User: How does a small helical binder cover a surface where exposed aromatic rings lie among acidic and basic side chains? The target is a Rop-like protein from Pseudomonas, possibly just one domain of it, and the binder has 82 residues.

Target: MNRQAYFLEAERLSDDFAARAKAVDDYMNTAPDLADDEAYKKLCDLQSEASAAAGRWSSHCENNRSHIRSV

Starting binder: MSYEEVRDELFDLMAEALENPEKAIEEIEEFVREYFSEEEREELREAIEALKEAIEEDPDDYRFAIGKAAERILRVLRRVFQ

In silico complex, binder last:
């Protein structure tokens, strides 16, 4: 992976994480009743999506960093 | 310096944090101090404090905190270069 592609992908994955994190915040701002099973599950699903997006970002960095530093 | 140059520096720093989180905190604080005003640094304080806490208390949780700090710093950086 060339240097420019590495950093553009890191940026893209960071933006995807930001969007998923915003979705969690937006849902919580509607003041859902988390005693309701469906409302709680929706929060858990949104949090899982945000966690996965953060993982894609960190995996990209960890998997590809050593391949660009020789240049 | 261009937005792209500073962005690349940020992501290089955050990737180093994934490998050596305890050493990275001082470098992250120095990066933020170099590029941002006092107001902008205050906006980032919560994310940086959360990162410090994650590294100290839960070594399995620090990757998420690094990603979150990177996202928050990038957001502020984009405003500076608007």
């Amino acid at each position: 992976m060339n240097r420019q592609a590495y950093f553009l992908e890191a940026e893209r994955l960071s933006d995807d994480f930001a969007a998923r994190a915003k979705a969690v915040d937006d849902y919580m701002n509607t003041a859902p009743d988390l005693a309701d099973d469906e409302a709680y599950k929706k929060l858990c699903d949104l949090q899982s999506e945000a966690s996965a997006a953060a993982g894609r970002w960190s995996s990209h960095c960890e998997n590809n960093r050593s391949h660009i530093r020789s240049v | 310096m261009s937005y792209e140059e500073v962005r690349d520096e940020l992501f290089d720093l955050m990737a180093e944090a994934l490998e050596n989180p305890e050493k990275a905190i001082e470098e992250i604080e120095e990066f933020v101090r170099e590029y941002f005003s006092e107001e902008e640094r205050e906006e980032l304080r919560e994310a940086i404090e959360a990162l410090k806490e994650a590294i100290e208390e839960d070594p399995d949780d620090y990757r998420f905190a690094i990603g979150k700090a990177a996202e928050r710093i990038l957001r502020v950086l984009r405003r500076v270069f608007q």

Advisor: It has to shield the rings from water without stranding the charges around them. All the structures and binding outcomes here come from a model, and none is a measurement.

The binder uses its first and fourth helices. Its Phe11, Met14, Leu18, Ile66 and Ala70 gather around the target's Trp57, while its Phe64, Lys68 and Glu71 meet the target's Phe17. Salt bridges link binder Arg7 and Arg78 to target Glu11, and binder Glu16 and Glu19 to target Arg65. Each step changes the running best, initially this design, and is compared with it.

User: Binder Phe64 rests on the target's Phe17, Ser51 and Ala54, and Gly67 only grazes its Phe17 and Trp57. What happens with Phe64 to Tyr and Gly67 to Ala?

Advisor: The design comes out ahead in the prediction and becomes the running best. Tyr64 keeps the old contacts and adds target Ala50, while Ala67 sits against target Phe17, Ala54 and Trp57. The new methyl probably fills a gap and steadies the helix, though either change could be responsible.

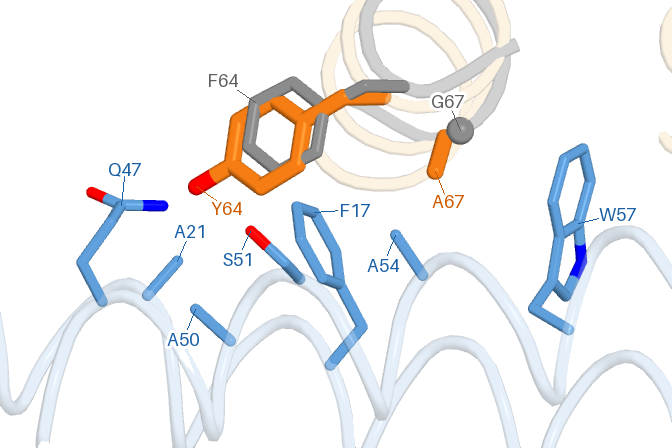
Phe64 to Tyr and Gly67 to Ala near target Phe17, Ala54 and Trp57, with old side chains gray, new ones orange and target residues blue. Only one of the repeated predictions is pictured each time, with dashes for its possible hydrogen bonds; the text goes by what most predictions agree on, which may be fewer bonds.

User: Asp8 lies against target Phe7, and Ala15 against target Arg65. What about Asp8 to Phe with Ala15 to Glu?

Advisor: That is a much poorer predicted binder. Phe8 reaches target Arg3, Gln4 and Phe7, but Glu15 touches Arg65 without forming a salt bridge. Binder Tyr3 loses its hydrogen bond to target Glu11, so the added bulk may shift the first helix.

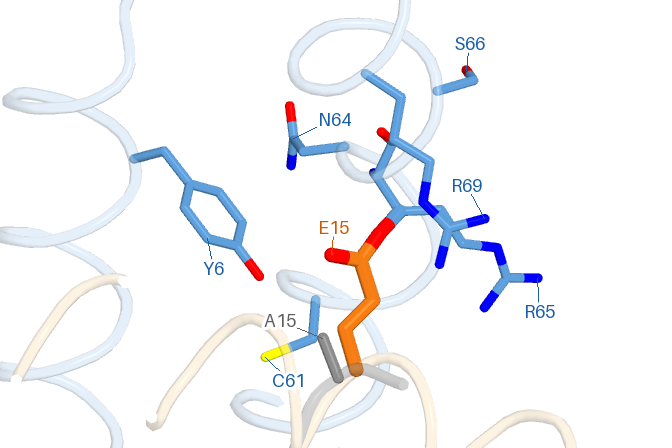
Ala15 to Glu, with target Cys61, Arg65 and Arg69.

User: Asp8 and Asp12 both touch target Phe7. Suppose they become nonpolar, Asp8 to Ala and Asp12 to Leu?

Advisor: This version is predicted to bind far more weakly. Ala8 stays on Phe7, while Leu12 moves to target Arg65. Removing two negative charges near the target's arginines may be the cost.

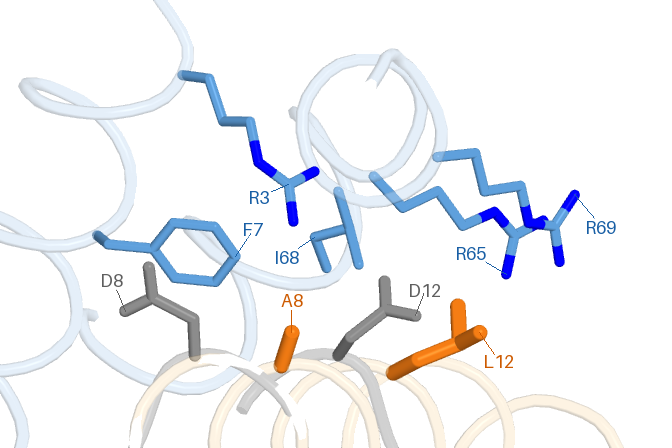
Asp8 to Ala and Asp12 to Leu, with target Arg3, Phe7 and Arg65.

User: How about Ala15 to Val, beside target Arg65, and Ile66 to Phe, on target Trp57?

Advisor: The pair falls far behind in the prediction. Val15 adds target Cys61 and Phe66 stays on Trp57, but binder Leu18 loses that ring. Crowding is plausible, and valine also suits a helix less well than alanine.

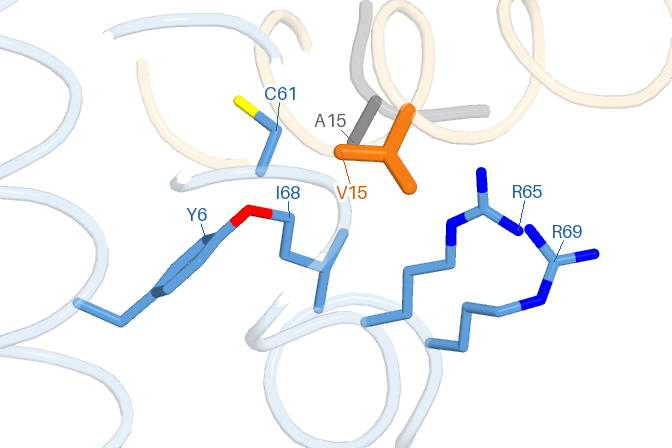
Ala15 to Val, with target Cys61 and Arg65.

User: Asp12 touches target Phe7, and Glu16 lies along target Arg65. What do Asp12 to Trp and Glu16 to Asp do?

Advisor: Predicted binding is about the same, so neither is kept. Trp12 spreads over target Phe7, Arg65 and Ile68 and makes a backbone hydrogen bond with Arg65, which also forms a salt bridge with Asp16. The extra contacts bring no evident gain.

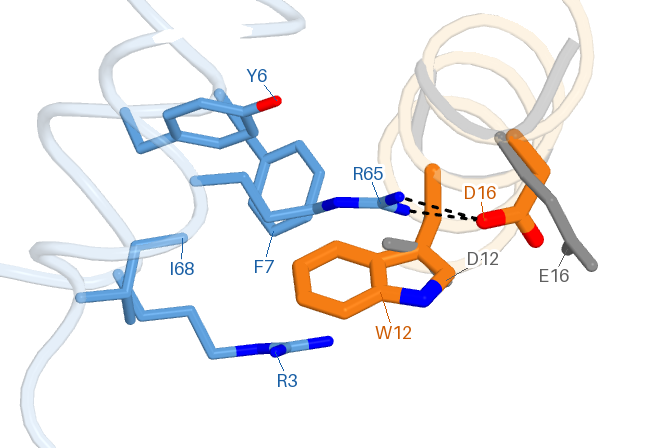
Asp12 to Trp and Glu16 to Asp, with target Phe7, Arg65 and Ile68.

User: Arg78 pairs with the target's Glu11 and Asp15. What if Arg78 to Tyr accompanies Asp8 to Met, beside target Phe7?

Advisor: The result is expected to be a much weaker binder. The model cannot place it reliably, so its contacts are unknown. Tyrosine cannot replace arginine's charge, which may matter.

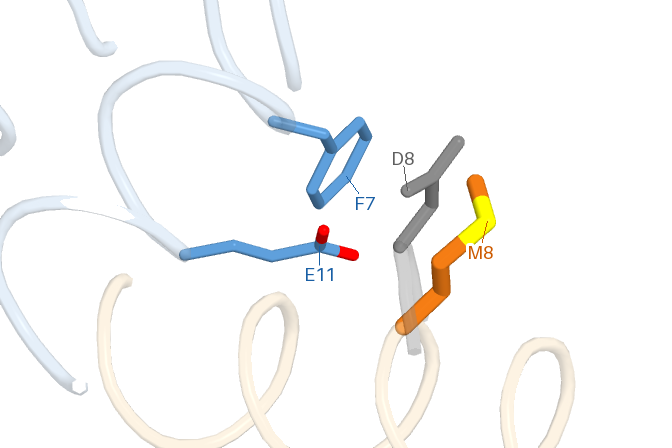
Asp8 to Met, with target Phe7 and Glu11.

User: Leu74 just brushes the target's Glu11, Ser14 and Asp15. How does Leu74 to Phe fare with Glu16 to Asp, at target Arg65?

Advisor: It is a poorer predicted binder. Asp16 again bridges to Arg65. Phe74 presses on Glu11, which loses its hydrogen bond with binder Tyr3 and its packing with binder Arg7. Since Asp16 was tolerated alongside Trp12, the new ring is the likelier culprit.

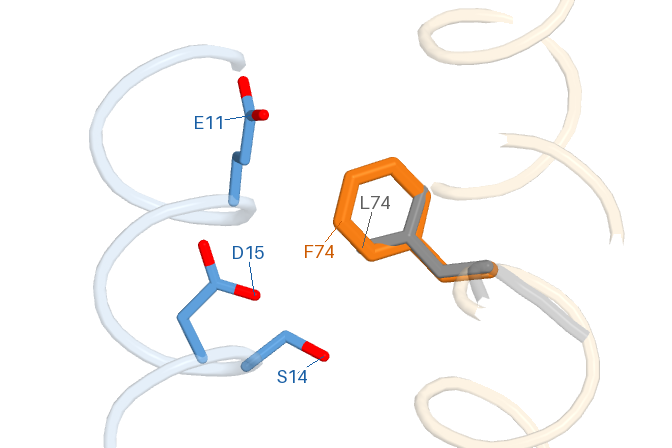
Leu74 to Phe, with target Glu11, Ser14 and Asp15.

User: And Asp12 to Glu, at target Phe7, with Ile66 to Leu, at target Trp57?

Advisor: This design is predicted to bind more tightly, and both changes enter the running best. Glu12 keeps Phe7 and gains a salt bridge to target Arg3, while Leu66 stays on Trp57. Binder Glu19 also bridges to target Arg69, although Leu18 slips off Trp57 and Tyr64 off target Ala54. Glutamate's longer reach may help, as may the readiness of both new residues to form helices.

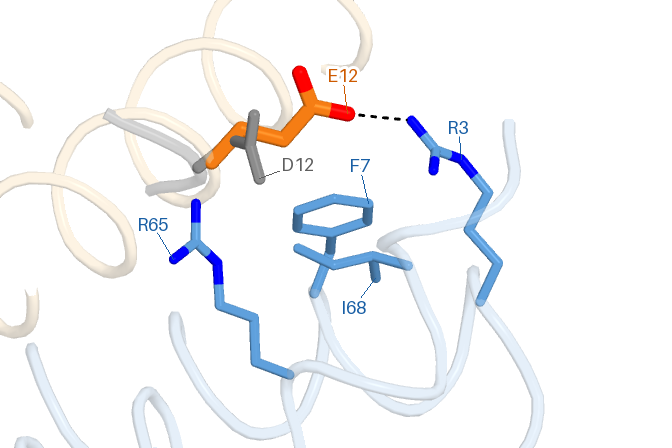
Asp12 to Glu, with target Arg3 and Phe7.

User: Leu66 and Ala70 both lean on target Trp57. What follows from Leu66 to Lys and Ala70 to Gly?

Advisor: The design comes out far behind in the prediction. Lys66 retains Trp57 and pairs with target Glu62, but Gly70 has no lasting contact. The salt bridges from binder Glu16 to target Arg65 and from Glu19 to target Arg69 disappear. Glycine probably uncovers part of the ring and loosens the helix.

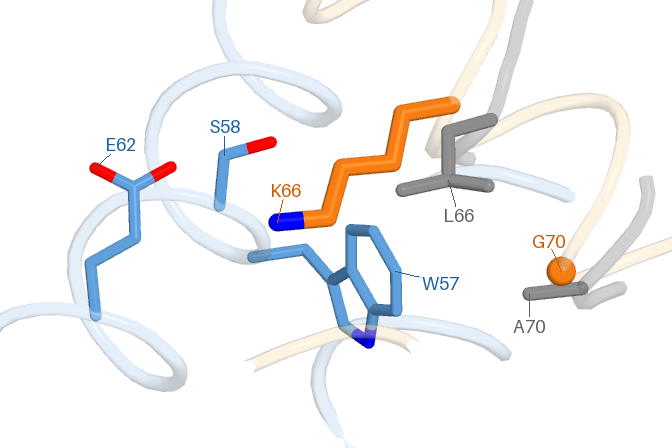
Leu66 to Lys and Ala70 to Gly, with target Trp57 and Glu62.

User: What about Ala70 to His, against target Trp57, plus Asp8 to Asn, against target Phe7?

Advisor: That is expected to be a weaker binder. Both keep their partners, and His70 hydrogen-bonds to target Ser14. However, binder Phe11 loses Ser14 and Trp57, suggesting that histidine intrudes on its space. The lost charge at binder position 8 could also contribute.

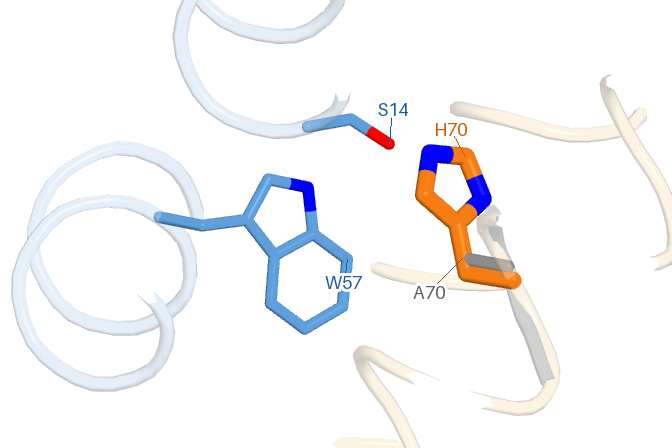
Ala70 to His, with target Ser14 and Trp57.

User: Arg7 lies along target Glu11 in a salt bridge, and Arg63 now rests on target Ser58. What of Arg7 to Tyr and Arg63 to Gln?

Advisor: They give a far poorer predicted binder. Tyr7 contacts target Phe7 instead, and Gln63 hardly reaches Ser58. Losing the charge pair with Glu11 is a likely cost.

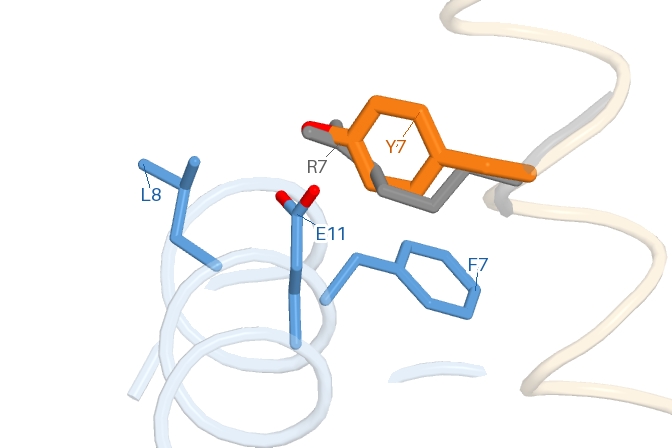
Arg7 to Tyr, with target Phe7, Leu8 and Glu11.

User: Suppose Arg7 to Tyr, at target Glu11, comes with Glu19 to Tyr, where the glutamate bridges to target Arg65 and Arg69?

Advisor: This too is predicted to bind much more weakly. Tyr7 touches target Phe7 and Glu11 and hydrogen-bonds to the latter's backbone, while Tyr19 lies on Arg65. Binder Phe11 loses target Glu11 and Ser14. The rings seem poor substitutes for the salt bridges.

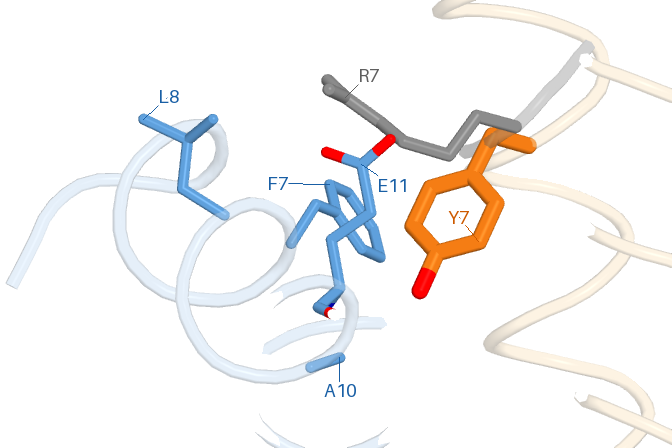
Arg7 to Tyr, with target Phe7, Ala10 and Glu11.

User: Leu18 touches the target's Ser58 and Glu62. How does Leu18 to Ile do with Arg7 to Leu, at target Glu11?

Advisor: The prediction puts it far behind. Ile18 keeps both partners and adds target Cys61. Leu7 still touches Glu11 but cannot balance its charge, which again suggests that contact alone is insufficient there.

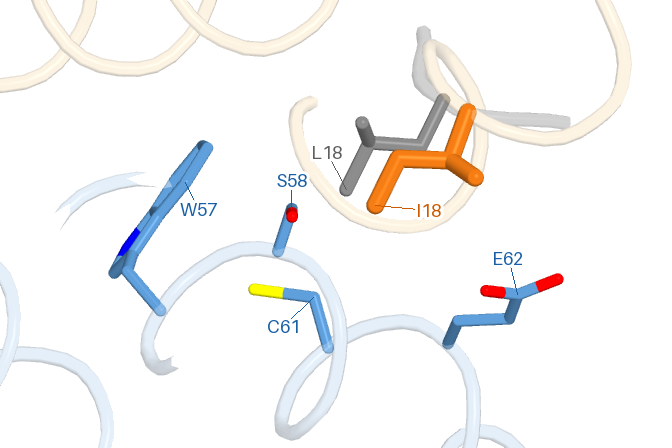
Leu18 to Ile, with target Ser58, Cys61 and Glu62.

User: What about Leu18 to Ser, at target Ser58 and Glu62, and Ala70 to Glu, at target Trp57?

Advisor: A weaker binder is expected. Ser18 hydrogen-bonds to Glu62 but leaves Ser58, and Glu70 hydrogen-bonds to target Ser14 while staying on Trp57. Those bonds may not repay the loss of leucine's surface and the cost of drawing a carboxylate out of water.

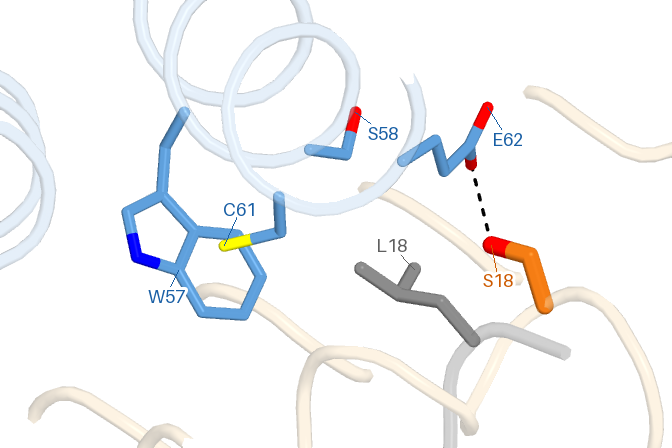
Leu18 to Ser, with target Ser58 and Glu62.

User: Tyr3 hydrogen-bonds to target Glu11, and Ala67 sits among target Phe17, Ala54 and Trp57. What happens with Tyr3 to Gly and Ala67 to Glu?

Advisor: The design is a much poorer predicted binder. Gly3 makes no stable contact, and Glu67 keeps alanine's neighbors. That places a charge in a nonpolar hollow, probably a penalty on top of the missing hydrogen bond.

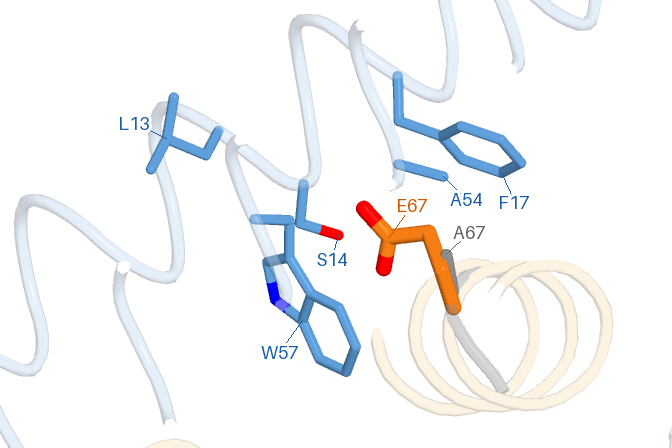
Ala67 to Glu, with target Phe17, Ala54 and Trp57.

User: Arg72 only skims target Asp25. What about Arg72 to Tyr with Asp8 to Ile, at target Phe7?

Advisor: This pair comes out behind in the prediction. Tyr72 has no settled partner, while Ile8 touches target Arg3, Phe7, Ile68 and Arg69. Binder Phe11 trades target Glu11 and Ser14 for Tyr6 and Cys61, so the helix appears to shift into a less favorable position.

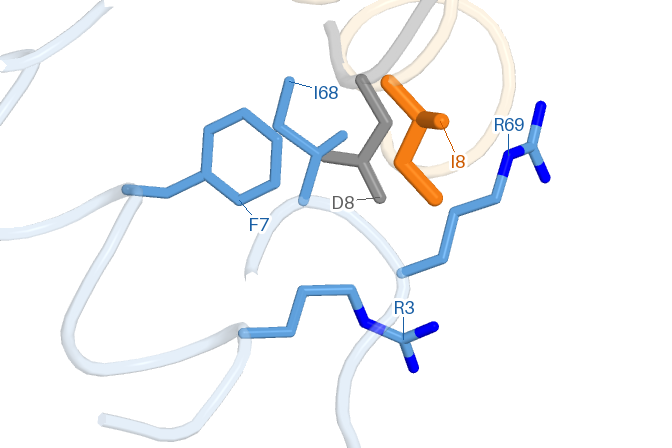
Asp8 to Ile, with target Arg3, Phe7, Ile68 and Arg69, and the old binder laid onto the new pose.

User: And Arg7 to His, where the arginine pairs with target Glu11, together with Ala15 to Asp, beside target Arg65?

Advisor: It is predicted to bind more weakly. Asp15 bridges to target Arg65 and Arg69, but binder Glu16 loses its own bridge to Arg65. His7 touches target Phe7 and Glu11 without a salt bridge, and the hydrogen bond from binder Tyr3 goes. Mostly neutral histidine probably cannot stand in for arginine.

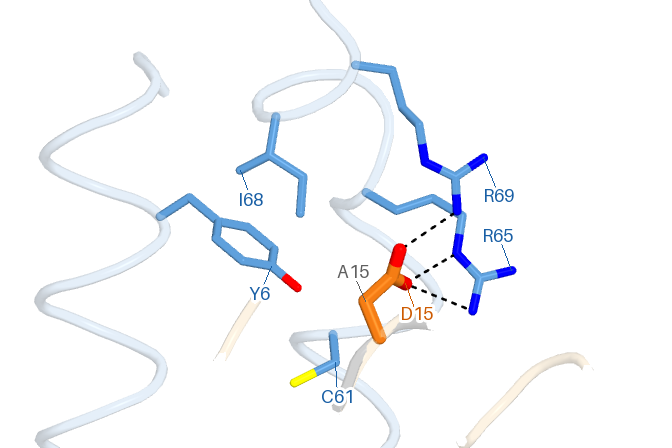
Ala15 to Asp, with target Arg65, Ile68 and Arg69.

User: Which design is best overall, and what does this target want?

Advisor: The best carries Asp12 to Glu, Phe64 to Tyr, Ile66 to Leu and Gly67 to Ala. It is a better predicted binder than the start, with a confidently modelled interface.

Final binder: MSYEEVRDELFELMAEALENPEKAIEEIEEFVREYFSEEEREELREAIEALKEAIEEDPDDYRYALAKAAERILRVLRRVFQ

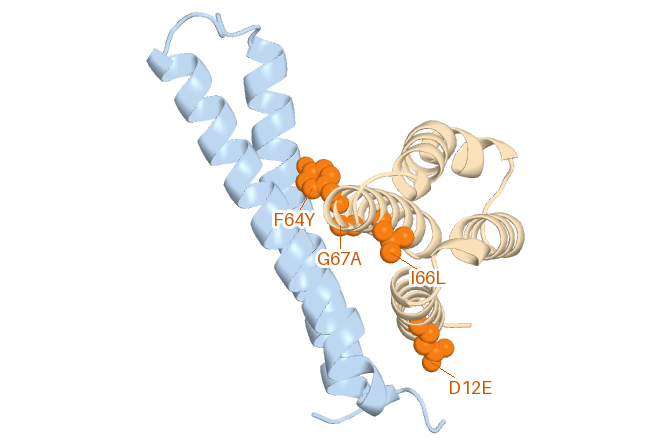
The whole final complex, with the target pale blue, the binder pale orange and side chains that differ from the start as orange spheres.

The predictions favor a closely fitted nonpolar center. Binder Phe11, Met14, Leu66, Ala67 and Ala70 cover target Trp57, with Leu18 nearby, while Tyr64 and Ala67 meet target Phe17. Alanine appears to be the size that fits at binder positions 15, 67 and 70.

Around that center, they favor matched charges: binder Arg7 and Arg78, supported by Tyr3, facing target Glu11 and Asp15, and glutamates at binder positions 12, 16 and 19 facing target Arg3, Arg65 and Arg69. Every design that replaces binder Asp8 falls behind in the prediction, though its contacts do not explain why.

They disfavor trading salt bridges for rings or nonpolar chains, placing charges in the center, and adding bulk that displaces binder Phe11. Because the changes always come in pairs, each preference for a single position remains an inference.